# Substitutions in an antibody Fv against a PqqD family protein

The surface this Fv covers on its target, a PqqD family protein from Bacillales, consists of an exposed strand edge, its flanking loops and a neighbouring helix. Both the structures and the outcomes here come from prediction, not measurement.

Target sequence: MSQTQTRLLIRNEHVESEMIGNEWILLNMKEHVATKLNELGGYIWSIIPEYGHMEGIIEKIAEEYDIDRHTAEQDVKPFIEELLGSGLLTYAG

Starting Fv: VH: EVQLVQSGAEVKKPGASVKVSCKASGYTFTDYAIHWVRQAPGQGLEWIGYINLRSGSTTYRRKFQGRVTMTADTSTSTVYMELSSLRSEDTAVYYCARNSKVAPPPGDLLYWGQGTLVTVSS VL: DVQVTQSPSSLSASVGDRVTITCRSSQSLDDGNRKSDLSWYLHKPGKAPQLLIYETSNRASGVPDRFSGSGSGTDFTLTISSLQPEDFATYYCQQPNIYPTTFGQGTKVEIK

In silico complex, binder last:
Amino acid sequence: MSQTQTRLLIRNEHVESEMIGNEWILLNMKEHVATKLNELGGYIWSIIPEYGHMEGIIEKIAEEYDIDRHTAEQDVKPFIEELLGSGLLTYAG
Amino acid sequence: EVQLVQSGAEVKKPGASVKVSCKASGYTFTDYAIHWVRQAPGQGLEWIGYINLRSGSTTYRRKFQGRVTMTADTSTSTVYMELSSLRSEDTAVYYCARNSKVAPPPGDLLYWGQGTLVTVSS
Amino acid sequence: DVQVTQSPSSLSASVGDRVTITCRSSQSLDDGNRKSDLSWYLHKPGKAPQLLIYETSNRASGVPDRFSGSGSGTDFTLTISSLQPEDFATYYCQQPNIYPTTFGQGTKVEIK
Repeated sequence: MSQTQTRLLIRNEHVESEMIGNEWILLNMKEHVATKLNELGGYIWSIIPEYGHMEGIIEKIAEEYDIDRHTAEQDVKPFIEELLGSGLLTYAG
Repeated sequence: EVQLVQSGAEVKKPGASVKVSCKASGYTFTDYAIHWVRQAPGQGLEWIGYINLRSGSTTYRRKFQGRVTMTADTSTSTVYMELSSLRSEDTAVYYCARNSKVAPPPGDLLYWGQGTLVTVSS
Repeated sequence: DVQVTQSPSSLSASVGDRVTITCRSSQSLDDGNRKSDLSWYLHKPGKAPQLLIYETSNRASGVPDRFSGSGSGTDFTLTISSLQPEDFATYYCQQPNIYPTTFGQGTKVEIK
């Protein structure tokens, strides 16, 4: 298991998030963009504080949606990488 | 061959909405993001936002937040951009463009649609 | 927002001339690896923009070797070593990685 998959993920402190209707809206106050997440992305976003790292999030999604771990990983991993690449998430030090 | 083919020109009144389509072919649709960029007459290029086709997330420049919606239909490999509450300054050529690398996107844009002129006039 | 500003806004040149266009960013485009990422585009009226240079100095596929890019930090350059008739166009730089991604105001290269 790579060290990046077990490192703690944290929401960027400059990102404010709010659920409007059934959609999460993420506002990066520093970069002046807004990101809207679909239902799955919003759920993943909401559980990051509790499940902490890539593997924990993958396991929770597999359990919640009653799917195998490989299928959950295919959905979760690229999404987390998108959030990291866009600066909405960071790794804790 | 990667191609992005956009819907035709539109003429709208202020306050209306416009929905521009962008049909993609020649690659795995869900592996990339589609960005939208516009150019008003006599002006430079202005980035509007993108939709990530794998995750379904959308990211918009703040000035367009609340007026722009990007959606996709994976069964037809088509992305849509809807801009509401149109004003005369929204008159522009609107381009869809695909990023160069598999998502998450860097913002360098390798493949472009032919452009769609949207004219907003009374 | 990160502003990128091109110089000059326009220029007149002849076929065969060497053309240099600069792009200056309002903040460093270096990442933590001392790499800078800036893109250049060519745009002709009635056509879609065409990516010329990505990651500061890499030519996109099919772009002739007379086009070259260089720079780092806040200062970047596009050079056309020997201008050809098809190179008369407007050129844009773009900082692609700091959202919102932004383009320069353009440099129009015209026939003298």

Binder residues carry HC or LC for the heavy or light chain, and unprefixed residues are the target's. Numbering is sequential along each chain. At the start, HC CDR-H2 and the adjoining framework pair with the strand backbone at Ala34 and Lys36 and reach Glu82 on the helix, while LC CDR-L3 rests on Val33.

## HC p.Ala33Leu

HC Ala33, in CDR-H1, makes no consistent contact with the target. Introducing leucine decreases predicted affinity, so the starting design remains the current lead. The variant cannot be placed reliably on the target, and the contacts offer no explanation.

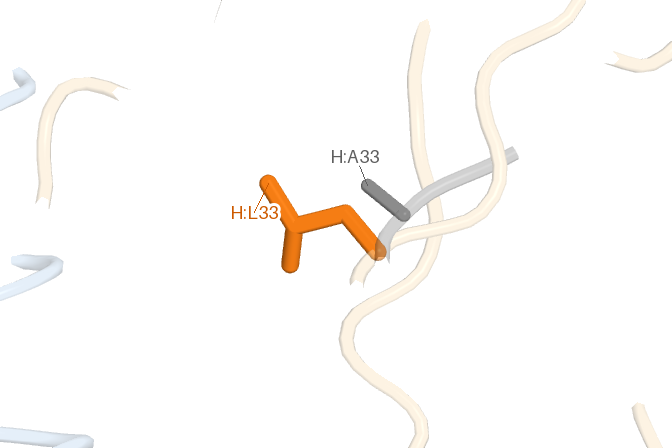
HC p.Ala33Leu, with the old side chain gray and the new one orange; target residues, blue in close-ups, are too distant to appear here. These views use one predicted model apiece and draw its polar contacts as dashes; the description keeps to bonds found in a majority of the models.

## HC p.Arg54Phe

HC Arg54, in CDR-H2, lies against Pro78 on the helix. The predicted effect of phenylalanine on binding is strongly unfavorable, and arginine stays. No dependable pose emerges, though a rigid ring may be a poor substitute for a flexible, charged chain here.

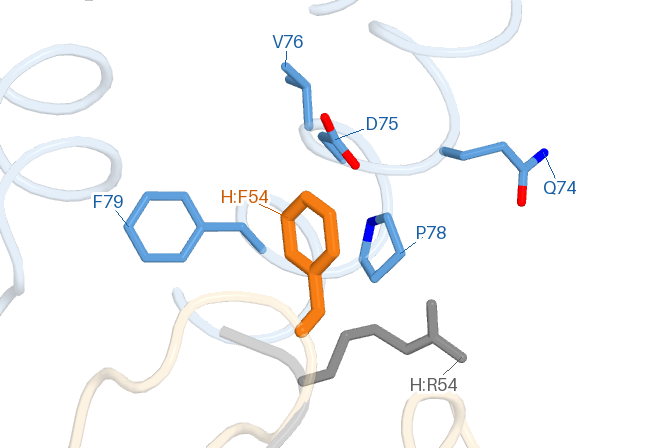
HC p.Arg54Phe with target Gln74, Asp75, Val76, Pro78 and Phe79.

## HC p.Ser57Met

HC Ser57, also in CDR-H2, hydrogen-bonds to Glu82. Methionine is expected to raise affinity greatly, and this variant becomes the current lead.

The longer side chain touches Thr35 and Leu37 on the strand as well as Glu82 and Leu83 on the helix. Filling the groove between them probably buries nonpolar surface that serine cannot reach. Glu82 also finds a new hydrogen-bond partner in HC Tyr50, while HC Tyr60 takes over from HC Gln65 against Ala34.

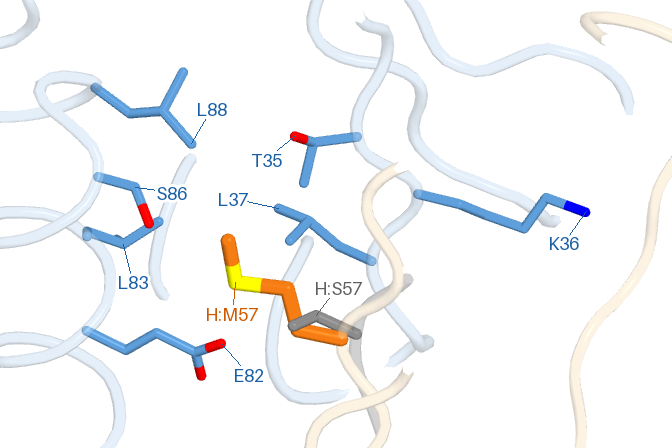
HC p.Ser57Met with target residues including Thr35, Leu37, Glu82 and Leu83.

## HC p.Thr59Met

Further along CDR-H2, HC Thr59 touches Val33 and hydrogen-bonds to Thr35. Here methionine raises predicted binding and is carried forward.

HC Met59 keeps Val33 and reaches Leu88, although the hydrogen bond goes and HC Met57 loses touch with Leu83. Better reach into the space between strand and helix seems to outweigh those losses.

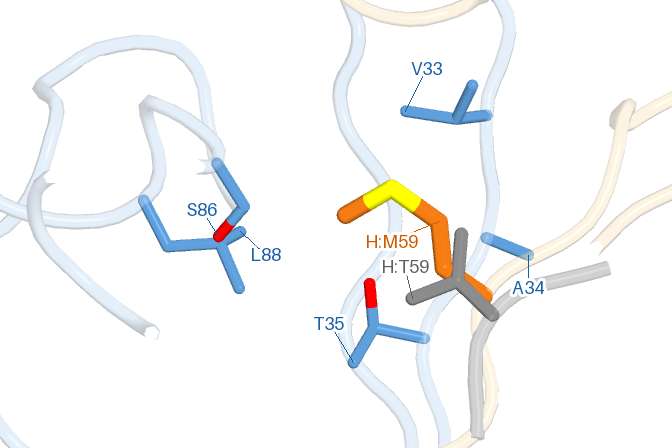
HC p.Thr59Met with target Val33, Ala34, Thr35, Ser86 and Leu88.

## HC p.Ser55Asp and HC p.Thr58Ile

In CDR-H2, HC Ser55 hydrogen-bonds to Glu82 and, through its backbone, to Asn38, while HC Thr58 pairs backbone to backbone with Lys36. Introducing aspartate and isoleucine, respectively, increases predicted affinity, and both join the current lead.

The backbone bonds survive. HC Ile58 adds packing against Lys36, and HC Asp55 touches Phe79 but trades its bond to Glu82 for a close approach of like charges. The added packing may offset that repulsion, though neither substitution can be credited alone.

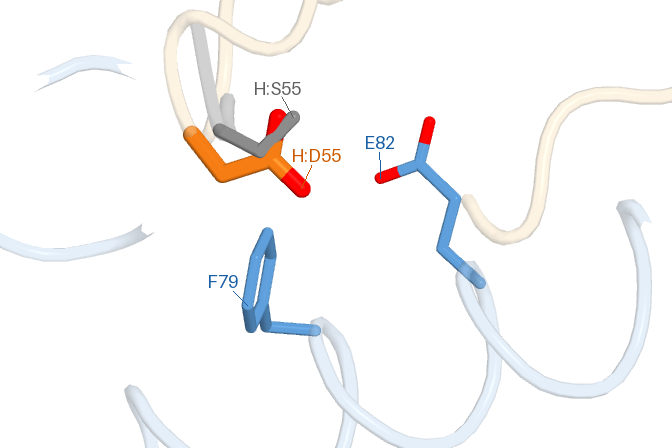
HC p.Ser55Asp with target Phe79 and Glu82.

## HC p.Ile58Tyr and LC p.Tyr99Asp

HC Ile58 pairs with and leans on Lys36, and LC Tyr99, in CDR-L3, now sits against Ser86. The computed effect of these two substitutions on binding is strongly unfavorable, and neither is kept.

HC Tyr58 preserves both Lys36 interactions, whereas LC Asp99 only grazes Glu31, Gly85 and Ser86. Hydrogen bonds from HC Arg62 to Asn28 and from LC Asp1 to Glu31 disappear, as does HC Pro104's contact with Glu82. Replacing a ring with a carboxylate near Glu31 is a plausible cause, but the pair does not isolate it.

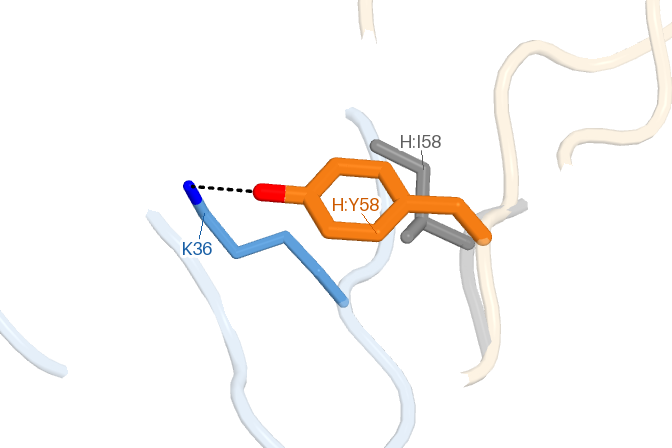
HC p.Ile58Tyr with target Lys36.

## HC p.Met57His

HC Met57 spans Thr35, Leu37, Glu82 and Leu83 in the current lead. Histidine is expected to lower affinity sharply, so methionine stays. There is no trustworthy pose to inspect, but a polar ring probably fits this leucine-lined groove less well than a pliable thioether chain.

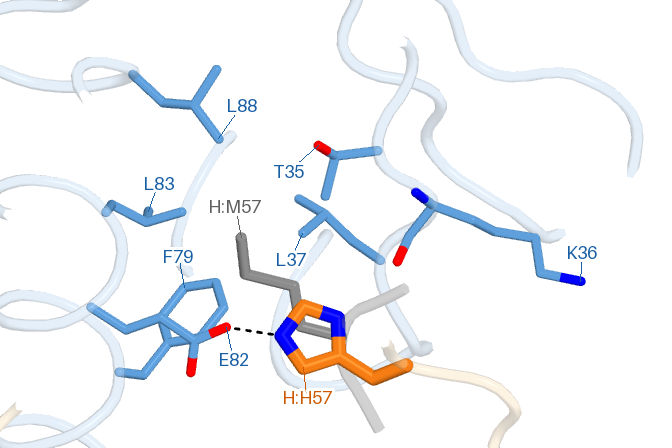
HC p.Met57His with target residues including Thr35, Leu37, Glu82 and Leu83.

## HC p.Ile58Pro and LC p.Tyr99Arg

HC Ile58 holds Lys36 through backbone pairing and packing, while LC Tyr99 contacts Ser86. Here proline and arginine together lower modelled binding severely, and the current lead stands.

The binding geometry is uncertain. Proline lacks an amide hydrogen and could disrupt the strand pairing, but losing the LC tyrosine may matter as much.

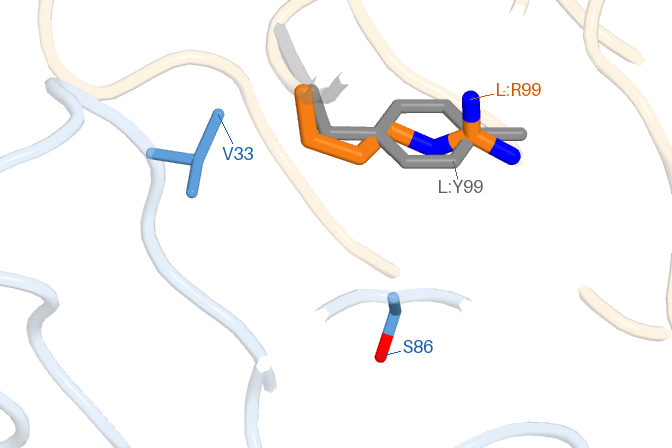
LC p.Tyr99Arg, superposed on the earlier design's pose, with target Val33 and Ser86.

## LC p.Pro100Tyr

LC Pro100, in CDR-L3, rests on Val33. Introducing tyrosine greatly decreases predicted affinity, and proline is retained.

The tyrosine still touches Val33 and adds packing and a hydrogen bond with Glu31, while HC Met57 gains Phe79. However, HC Arg62 loses Val33 and its bond to the Asn28 backbone, and LC Asp1 loses its bond to the His32 backbone. The larger ring appears to make its contacts at the expense of the surrounding network.

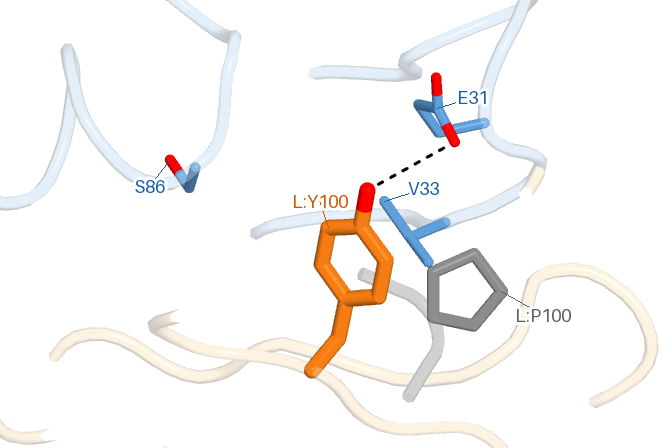
LC p.Pro100Tyr, with the old binder superposed on the new pose, beside target Glu31, Val33 and Ser86.

## HC p.Asn52Arg

HC Asn52, in CDR-H2, lies against Glu82 and hydrogen-bonds to it. The predicted effect of arginine on binding is unfavorable, so asparagine stays.

Arginine forms a salt bridge with Glu82 and bonds to the Pro78 backbone, and HC Asp55 no longer sits close to Glu82's charge. These changes look helpful and do not explain the result. The cost of ordering and desolvating a long, charged side chain is one possibility.

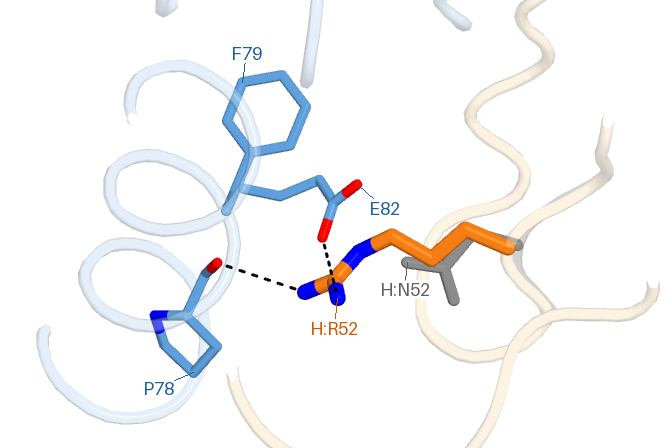
HC p.Asn52Arg with target Pro78, Phe79 and Glu82.

## HC p.Pro105Val

HC Pro105, in CDR-H3, also touches Glu82. Valine is expected to leave affinity essentially intact, and the current lead is unchanged. It maintains that contact, while HC Pro104 loses Glu82 and HC Met59 gains Ser86. Either small nonpolar residue seems adequate here.

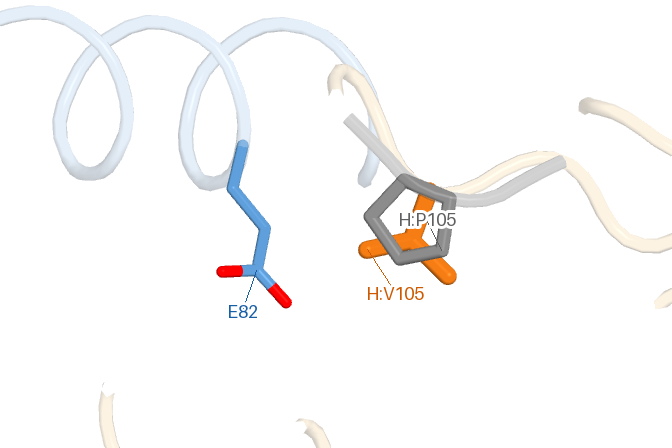
HC p.Pro105Val with target Glu82.

## HC p.Ile58Val

HC Ile58 lies along Lys36, with their backbones hydrogen-bonded. Here valine keeps predicted binding about steady and is not carried forward. Both interactions persist, suggesting that isoleucine's extra carbon contributes little.

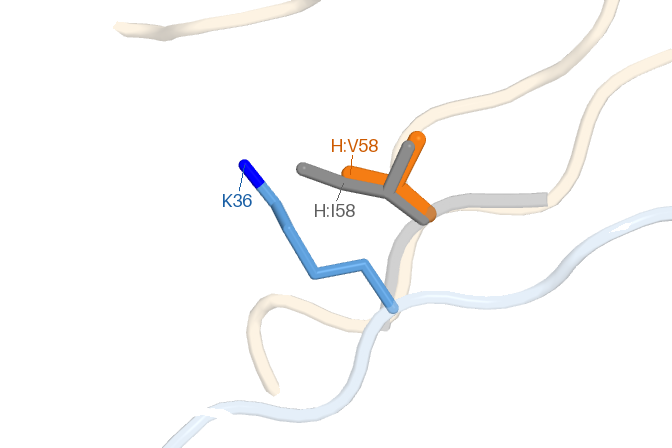
HC p.Ile58Val with target Lys36.

## HC p.Met59Gln and HC p.Pro104Asn

In the current lead, HC Met59 contacts Val33, and HC Pro104, in CDR-H3, contacts Glu82. Introducing glutamine and asparagine leaves predicted affinity about the same, so neither is adopted.

HC Gln59 touches Val33 and Thr35 and hydrogen-bonds to Thr35 and Ser86, while HC Asn104 only brushes Glu82. HC Met57 gains Phe79, and HC Asn52 loses its packing against Glu82. Both substitutions may be neutral, or their effects may cancel.

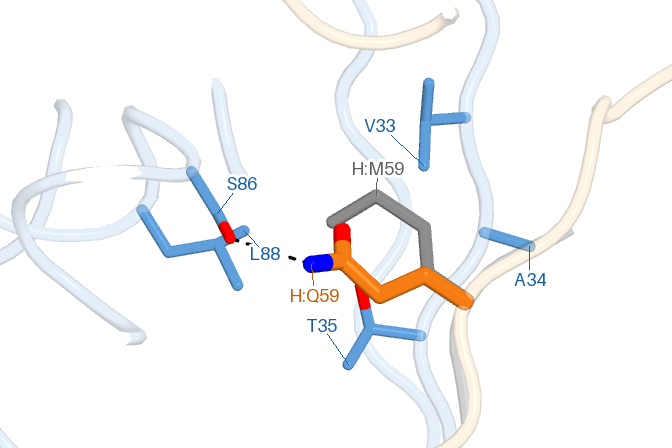
HC p.Met59Gln with target residues including Val33, Thr35 and Ser86.

## HC p.Asn52Ser and LC p.Tyr99Leu

HC Asn52 both packs against and bonds to Glu82, and LC Tyr99 meets Ser86. The modelled effect of this pair on binding is strongly unfavorable, and the current lead holds.

Serine keeps the hydrogen bond but loses the packing, and leucine still reaches Ser86. LC Asp1 loses its backbone bond to Glu31, although HC Met57 gains Phe79 and HC Met59 gains Thr35. The smaller side chains may fit less snugly, but the contacts do not fully explain so large a drop or assign it to either substitution.

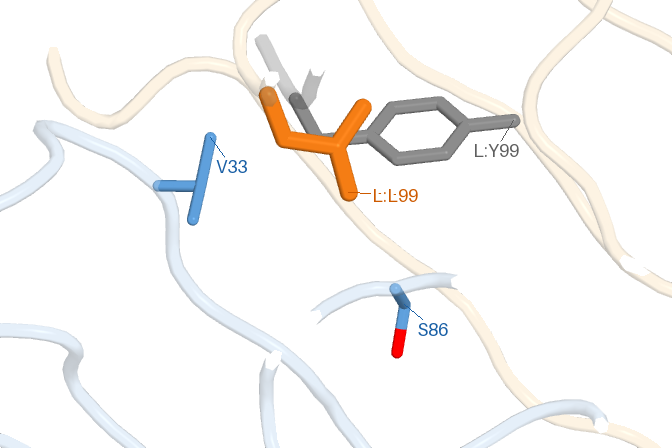
LC p.Tyr99Leu with target Val33 and Ser86.

## HC p.Met59Tyr

HC Met59 sits against Val33 on the strand. Tyrosine is expected to lower affinity substantially and is not kept. The complex cannot be modelled with confidence, but a site that accommodates threonine, methionine and glutamine may lack room for a rigid ring.

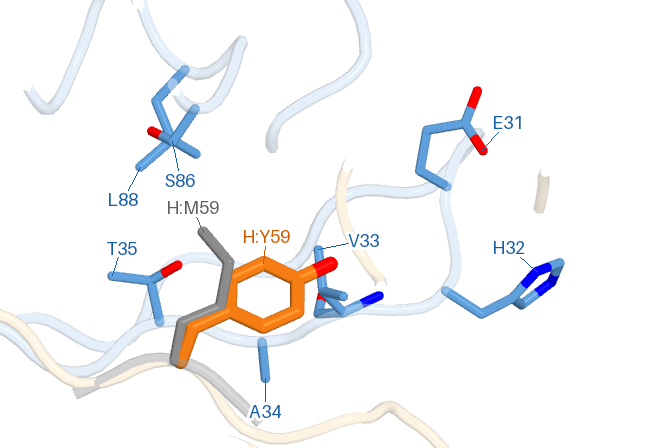
HC p.Met59Tyr, superposed on the earlier design's pose, with target residues including Val33, Thr35, Ser86 and Leu88.

## The design with HC p.Ser55Asp, p.Ser57Met, p.Thr58Ile and p.Thr59Met

The best design overall carries these four CDR-H2 substitutions. Its interface is confidently modelled, and its predicted binding is far better than that of the starting Fv.

Final Fv: VH: EVQLVQSGAEVKKPGASVKVSCKASGYTFTDYAIHWVRQAPGQGLEWIGYINLRDGMIMYRRKFQGRVTMTADTSTSTVYMELSSLRSEDTAVYYCARNSKVAPPPGDLLYWGQGTLVTVSS VL: DVQVTQSPSSLSASVGDRVTITCRSSQSLDDGNRKSDLSWYLHKPGKAPQLLIYETSNRASGVPDRFSGSGSGTDFTLTISSLQPEDFATYYCQQPNIYPTTFGQGTKVEIK

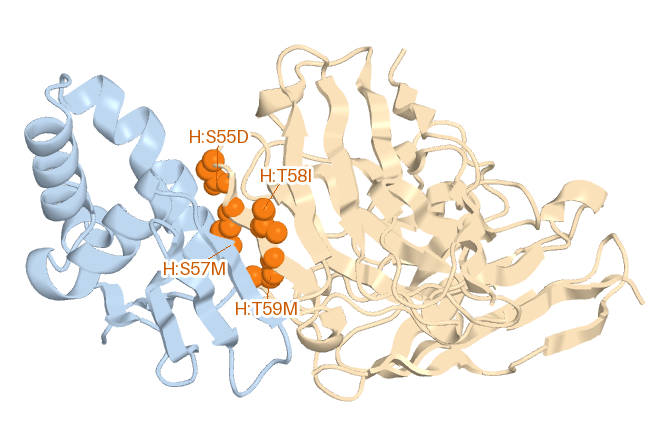
The final complex, with the target pale blue, the binder pale orange and the side chains that differ from the start as orange spheres.

The predictions favor a binder that pairs with the strand backbone, through HC positions 58 and 60, and fills the groove between strand and helix. Methionine at HC 57 gives the largest gain. HC 59 suits a long, unbranched chain, either methionine or possibly glutamine, and HC 58 takes isoleucine or valine against Lys36. Aspartate at HC 55 is supported only as part of a pair.

Around that core, the models favor neutral hydrogen-bond donors to Glu82 at HC 50 and 52, compact CDR-H3 residues beside it, and undisturbed bonds from HC Arg62 and LC Asp1 to the Asn28–His32 stretch. They disfavor aromatic rings at HC 54, 57 and 59 and at LC 100, as well as leucine at HC 33 and arginine at HC 52, despite its salt bridge. LC Tyr99 is probably best retained: every variant replacing it fares much worse, although each also carries a second substitution.